Q: What is the target, and how does the starting design sit on it?

The target, a Cyanophage baseplate Pam3 plug gp18 domain-containing protein from unclassified Pseudomonas: MTTKTLSLPSSYSYFTFQSSLGSNAYTFSFRWLTRFSYYVVSLYDSSGTPVFQGRGLHPGMDLLSGLQLGLGRLYLVGEPATVANLGMTNVLTWEY

The starting 88-residue minibinder: QRRYLPGSDREYQIIRLYNDDGTLAMEVIAPEDATDEEVDAAYSEAYREAREENPNFALTEEQVAQMARNHRRSIRRRGEAALDRDLQ

Predicted structure:
Amino acid sequence: MTTKTLSLPSSYSYFTFQSSLGSNAYTFSFRWLTRFSYYVVSLYDSSGTPVFQGRGLHPGMDLLSGLQLGLGRLYLVGEPATVANLGMTNVLTWEY
Amino acid sequence: QRRYLPGSDREYQIIRLYNDDGTLAMEVIAPEDATDEEVDAAYSEAYREAREENPNFALTEEQVAQMARNHRRSIRRRGEAALDRDLQ
């Protein structure tokens, strides 16, 4: 079992960044839903094709679940995410 | 979007912050393995550019400075996780 921590900016409600999962680059999109008080995450491959869109970011919930991509698991460890605490008291973890 | 800058062997991360309407508010470009100084410089440059380009730019200097601090912490946490794996 191998894990990687992905770097996250915090203190912002809508942002994107790139990171690799294995040898492939992906664009991560995080958007805070103020009404529902959680982030949704979307992931795009290097061609800009959606891998998934609008999945809720919650501790222990695998964002890749059910997609059968062979990429392992991708989930938040720690406290439930807020705009203020993202990447501080929680860690986005890729387990492969 | 992930980029390798021309003439660089270092992998760079591009972080884009968006207004609610989907327009670009600020863009930060920093090496994935940035030092603290490199992170702070990247956020300072991004803040300066955003203020010049966006007359309604709403982020405060303090908010941007906090983002830089969080970014530095995230890099250190990545290093700590890697070390823990090597020791197990």
């Amino acid at each position: 079992m191998t894990t990687k921590t992905l770097s996250l900016p915090s203190s912002y409600s809508y942002f994107t960044f790139q990171s690799s999962l294995g040898s492939n680059a992906y664009t991560f999109s995080f958007r805070w839903l103020t009404r529902f008080s959680y982030y949704v995450v979307s992931l795009y491959d290097s061609s800009g094709t959606p891998v998934f869109q609008g999945r809720g970011l919650h501790p222990g919930m695998d964002l890749l679940s059910g997609l059968q991509l062979g990429l392992g698991r991708l989930y938040l460890v720690g406290e439930p995410a807020t705009v203020a605490n993202l990447g501080m008291t929680n860690v986005l973890t890729w387990e492969y | 979007q992930r980029r390798y800058l021309p003439g660089s062997d270092r992998e760079y991360q591009i972080i884009r912050l968006y207004n609610d309407d989907g327009t670009l508010a600020m863009e930060v470009i920093a090496p994935e393995d940035a030092t603290d100084e490199e992170v702070d410089a990247a956020y300072s440059e991004a803040y300066r550019e955003a203020r010049e380009e966006n007359p309604n730019f709403a982020l405060t200097e303090e908010q941007v400075a906090q983002m830089a601090r969080n970014h530095r912490r995230s890099i250190r946490r990545r290093g700590e996780a890697a070390l823990d794996r090597d020791l197990q």

A: The structures and binding effects described here are computed, not measured. The binder's first strand pairs with the target strand carrying Tyr14 and Thr16. Its second helix lies along the target's N-terminal stretch and the loop around target Met88.

Q: The first trial is I75V, in that helix. Ile75 has no steady target contact.

A: Predicted binding is essentially unchanged, so the starting design remains the incumbent. Val75 also stays clear of the target, which may be why losing a methyl group matters little.

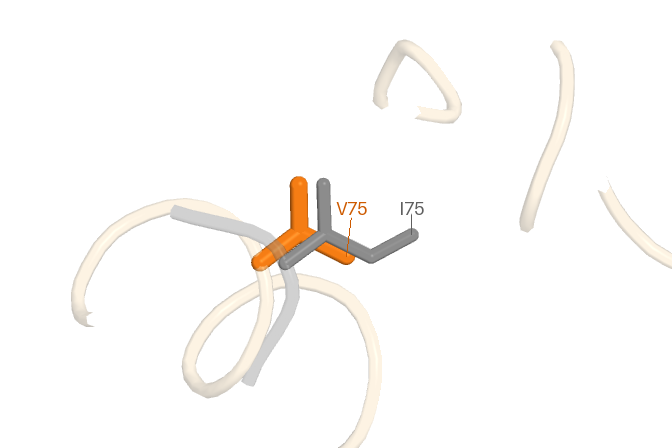
I75V, with no target residue near enough to draw; close-ups show old side chains gray, new ones orange and target residues blue. Only one of the repeated predictions is pictured each time, with dashes for its possible hydrogen bonds; some don't hold up in repeat predictions, and the text doesn't count them.

Q: What about H71M? In the same helix, His71 only grazes target Ser7.

A: It ranks far better and becomes the incumbent. Met71 packs against Ser7, and a flexible, nonpolar chain probably fits here better than a polar ring. The binder's N-terminus also gains hydrogen bonds to target Gly22, Asn24 and Ala25.

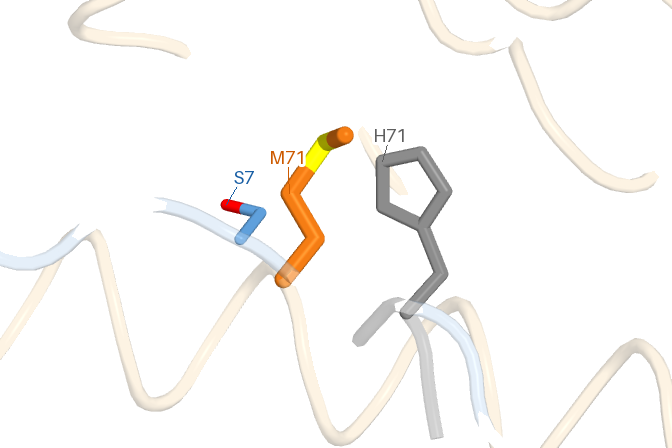
H71M beside target Ser7.

Q: Next come R3T, I14V and Q63F. Arg3 hydrogen-bonds to target Gln18, Ile14 pairs backbones with it, and Gln63 rests on target Ser11.

A: Predicted binding is greatly reduced. Thr3 and Val14 only brush the target, while Phe63 reaches target Ser11 and Tyr12. Loosening the hold on Gln18 may outweigh that added packing.

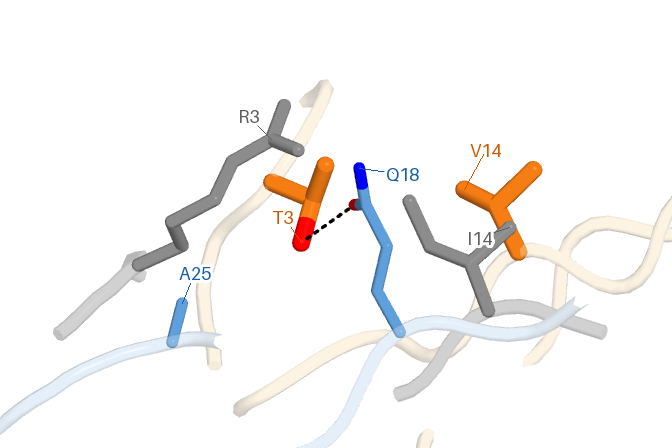
I14V and R3T with target Gln18 and Ala25.

Q: And L17M, A46G and Q63E? Leu17 packs against target Tyr12 and Phe15, Gln63 against target Ser11, and Ala46 has no lasting contact.

A: This scores below the incumbent. Met17 keeps only Tyr12, and Glu63 leaves the target. Thinner packing could be responsible, as could glycine destabilizing the binder's first helix.

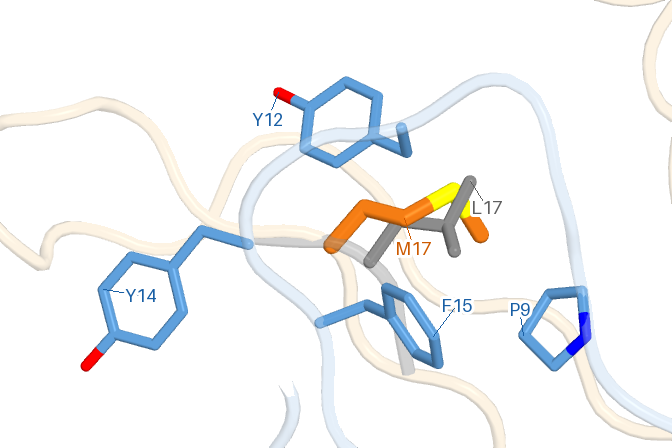
L17M among target Pro9, Tyr12, Tyr14 and Phe15.

Q: What does R77K do alone? Arg77, in the second helix, lies against target Thr5.

A: It ranks about level and is not kept. Lys77 touches target Thr5 and Val91, so another long, positive side chain seems adequate here.

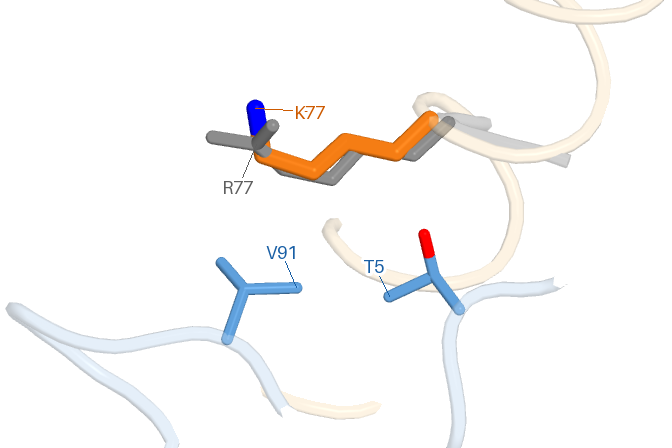
R77K with target Thr5 and Val91.

Q: Now N70I, R77T and R78D. Asn70 hydrogen-bonds to the backbone of target Leu8 and Leu86, Arg77 touches target Thr5, and Arg78 bonds to Thr5 and target Ser7.

A: The result is a much poorer predicted binder. The pose shifts, and Thr77 and Asp78 lose the target. Ile70 packs on target Met88 and bonds to Ser7 through its backbone, but its side chain cannot hydrogen-bond. The helix has probably lost both reach and polar anchors.

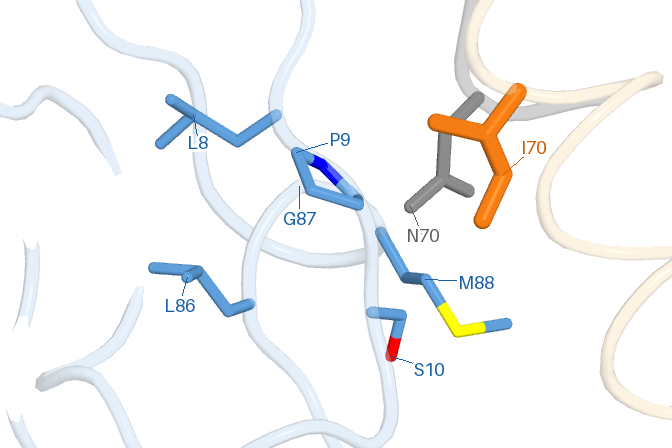
N70I near target Leu8, Pro9, Ser10, Leu86, Gly87 and Met88.

Q: How about I14T, R16S and R77K? Ile14 and Arg16 pair with target Gln18 and Thr16, and Arg77 touches target Thr5.

A: They rank far worse. Ser16 keeps its backbone bond, but Thr14 loses its pairing, and Lys77 merely skims target Val91. Since R77K was tolerated alone, the strand changes are likelier causes.

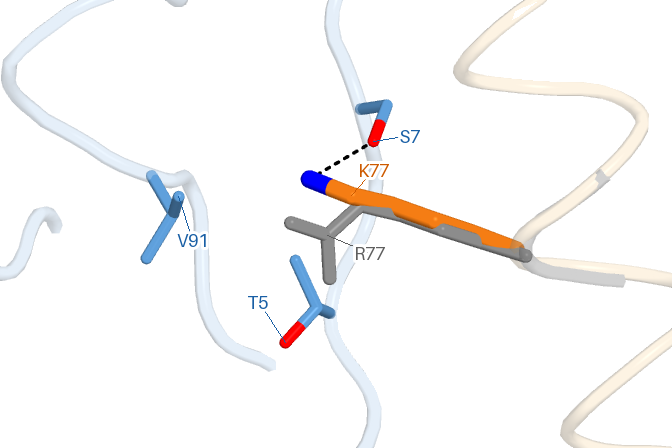
R77K with target Thr5, Ser7 and Val91, the old binder overlaid on the new pose.

Q: Then I14E, L17N and L59N? Ile14 packs on target Gln18, Leu17 on target Tyr12 and Phe15, and the loop residue Leu59 on target Ser11 and Tyr12.

A: Together they are expected to reduce affinity sharply. Glu14 keeps only backbone pairing, Asn17 trades Phe15 for target Pro9, and Asn59 hydrogen-bonds to Tyr12. Polar groups probably cover this hydrophobic patch poorly.

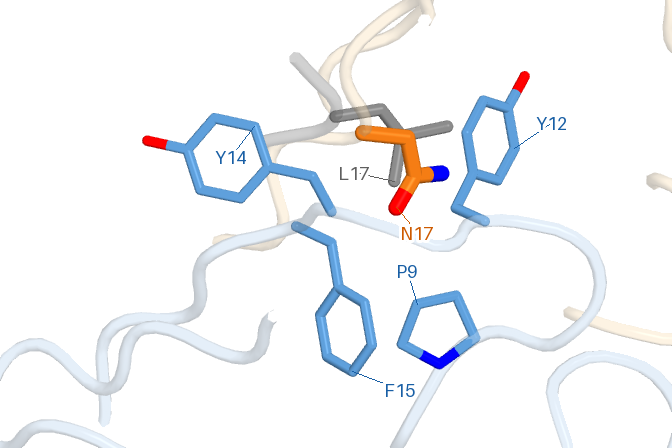
L17N among target Pro9, Tyr12, Tyr14 and Phe15.

Q: What of R3K, R16L and R85I? Arg3 bonds to target Gln18, Arg16 pairs with target Thr16, and Arg85 touches target Thr2.

A: The design scores far below the incumbent. Lys3 loses the target, Leu16 preserves the pairing, and Ile85 packs on target Thr3. Positive charge alone may not replace arginine at position 3, though three changes share the result.

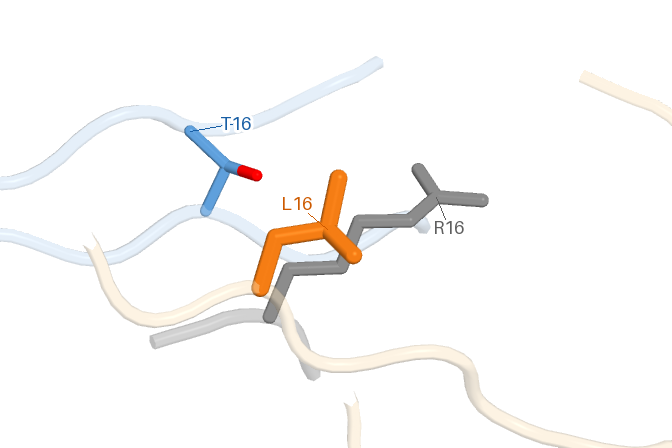
R16L beside target Thr16.

Q: And R3D, I15S and S74N? Arg3 holds target Gln18, Ile15 packs against target Pro9, and Ser74 hydrogen-bonds to target Ser7.

A: Predicted binding is much reduced. Asp3 makes no steady contact, Ser15 loses Pro9, and Asn74 bonds to the backbone of target Gly87 instead. Stripping nonpolar cover from the proline plausibly contributes.

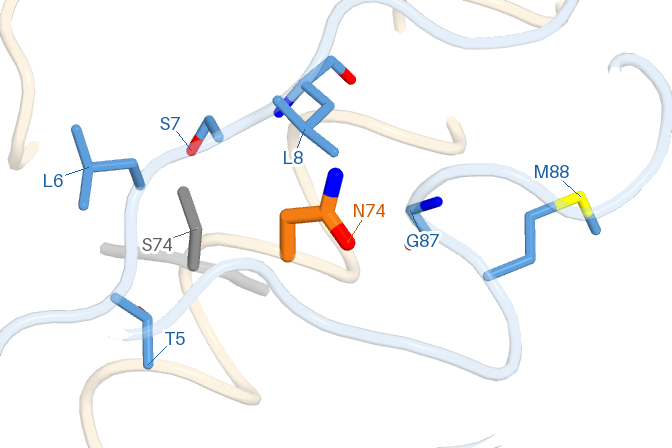
S74N near target Thr5, Leu6, Ser7, Leu8, Gly87 and Met88.

Q: Next are L17F, Y18R and E45R. Leu17 touches target Tyr12 and Phe15, Tyr18 lies across target Tyr14, Phe15 and Thr16, and Glu45 is off the interface.

A: They rank about the same, and the incumbent stays. Phe17 adds target Pro9. Arg18 keeps the backbone bonds and hydrogen-bonds to Thr16 but drops Phe15, while Arg45 remains out of contact. Gains and losses may cancel.

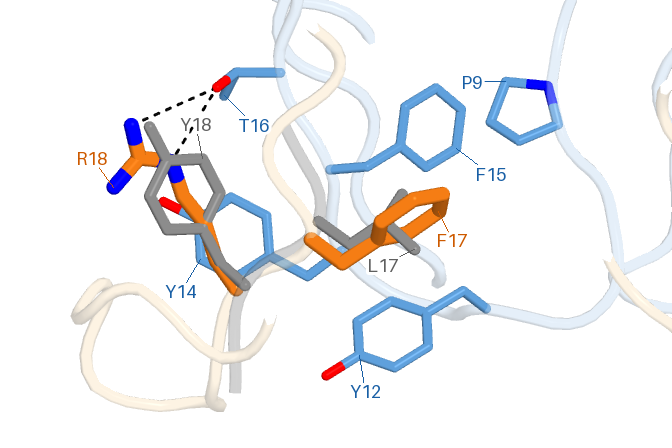
Y18R and L17F with target Pro9, Tyr12, Tyr14, Phe15 and Thr16.

Q: What about R2I alone? Arg2 bonds to the backbone of target Gly22 and Ser23, and packs on Ser23.

A: It ranks far worse. Ile2 has no steady contact, and neighboring binder residues lose target Asn24 and Ala25. Arginine may help tether the N-terminus.

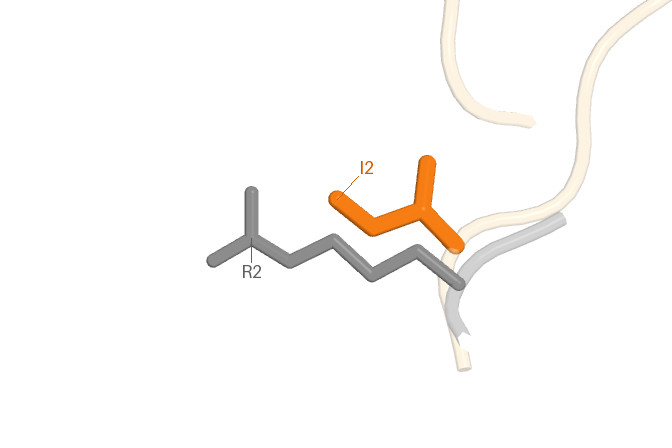
R2I, the old binder overlaid on the new pose, with no target residue near enough to draw.

Q: And R2S, replacing the same arginine at target Gly22 and Ser23?

A: It is a poorer predicted binder than the incumbent, though by less than R2I. Ser2 also disengages, suggesting that polarity cannot make up for arginine's length and charge. The contacts do not explain the gap between the two.

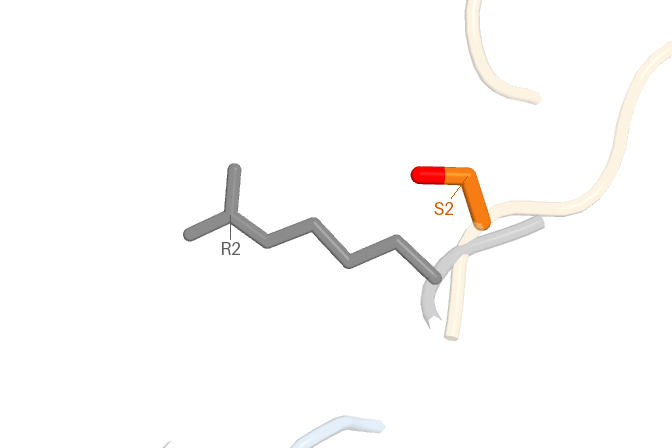
R2S, the old binder overlaid on the new pose, with no target residue in drawing range.

Q: Now L17F, Y18H and A82Q. Leu17 touches target Tyr12 and Phe15, Tyr18 covers target Tyr14 through Thr16, and Ala82 has no steady contact.

A: Predicted binding is improved, making this the incumbent. Phe17 adds target Pro9, His18 keeps the packing and hydrogen-bonds to Thr16, and Gln82 bonds to target Thr3 and Thr5. L17F also appeared in a level trial, so the other changes may matter, but none is isolated. The N-terminal bonds to target Gly22, Asn24 and Ala25 disappear, so they seem dispensable here.

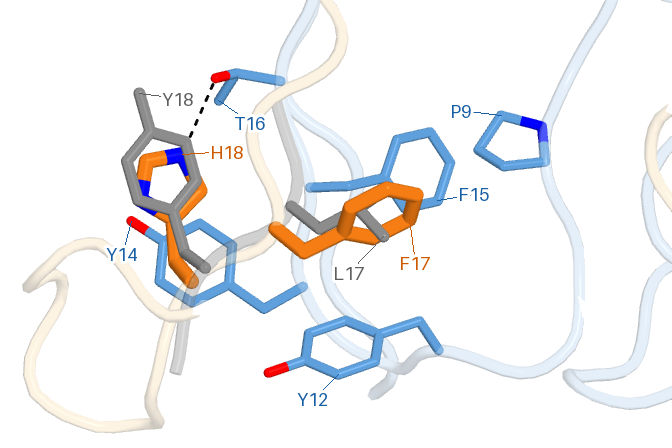
Y18H and L17F with target Pro9, Tyr12, Tyr14, Phe15 and Thr16.

Q: What about N19D, A25L and R77K? Binder Asn19 and Ala25 graze target Tyr12. Arg77 now bonds to the backbone of target Met88 and packs along Met88, Thr89 and Val91.

A: This scores far below the incumbent. The pose shifts, Asp19 and Leu25 remain marginal, and Lys77 only bonds to target Gly87. Arginine may matter more in this background, or the other changes may disturb the binder's fold.

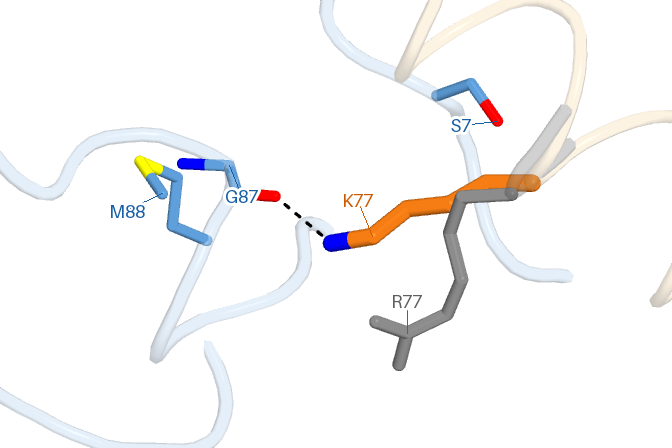
R77K with target Ser7, Gly87 and Met88, the old binder overlaid on the new pose.

Q: And L59F, R73F and S74H? Leu59 packs on target Tyr12, Arg73 on target Met88, and Ser74 bonds to the backbone of target Leu8 and Gly87.

A: They are expected to reduce affinity greatly. Both phenylalanines keep their partners, but His74 loses the Gly87 bond, and binder Met71 loses Leu8. The rings may crowd the helix off its seat.

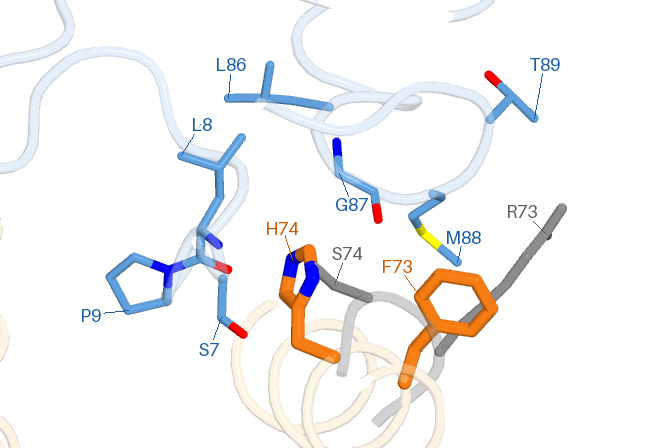
S74H and R73F near target Ser7 to Pro9 and Leu86 to Thr89.

Q: Which design is best overall?

A: The one carrying H71M, L17F, Y18H and A82Q, which ranks far better than the start and has a confidently predicted interface.

Its sequence: QRRYLPGSDREYQIIRFHNDDGTLAMEVIAPEDATDEEVDAAYSEAYREAREENPNFALTEEQVAQMARNMRRSIRRRGEAQLDRDLQ

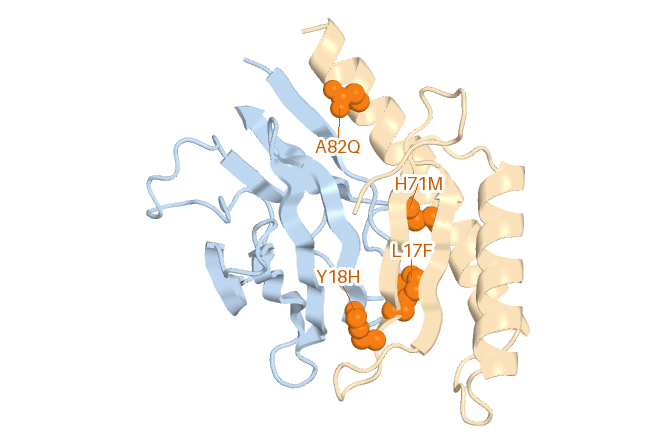
The final complex, target pale blue and binder pale orange, with changed side chains as orange spheres.

Q: What does this target want from a binder?

A: The predictions favor a strand paired with target Tyr14 and Thr16, with hydrophobic binder residues at 15, 17, 59 and 67 covering target Pro9, Tyr12 and Phe15. Position 18 suits a side chain that both packs and hydrogen-bonds. In the helix, they favor methionine at 71, the clearest single gain, compact polar residues at 70 and 74, and long polar ones at 77, 78 and 82. Arg85 forms a salt bridge with target Glu95.

They disfavor replacing Arg2 with isoleucine or serine. Less certainly, since these changes came in groups, they disfavor replacing Arg3 or Ile14, making the hydrophobic patch polar, shortening the helix's arginines, or enlarging Ser74.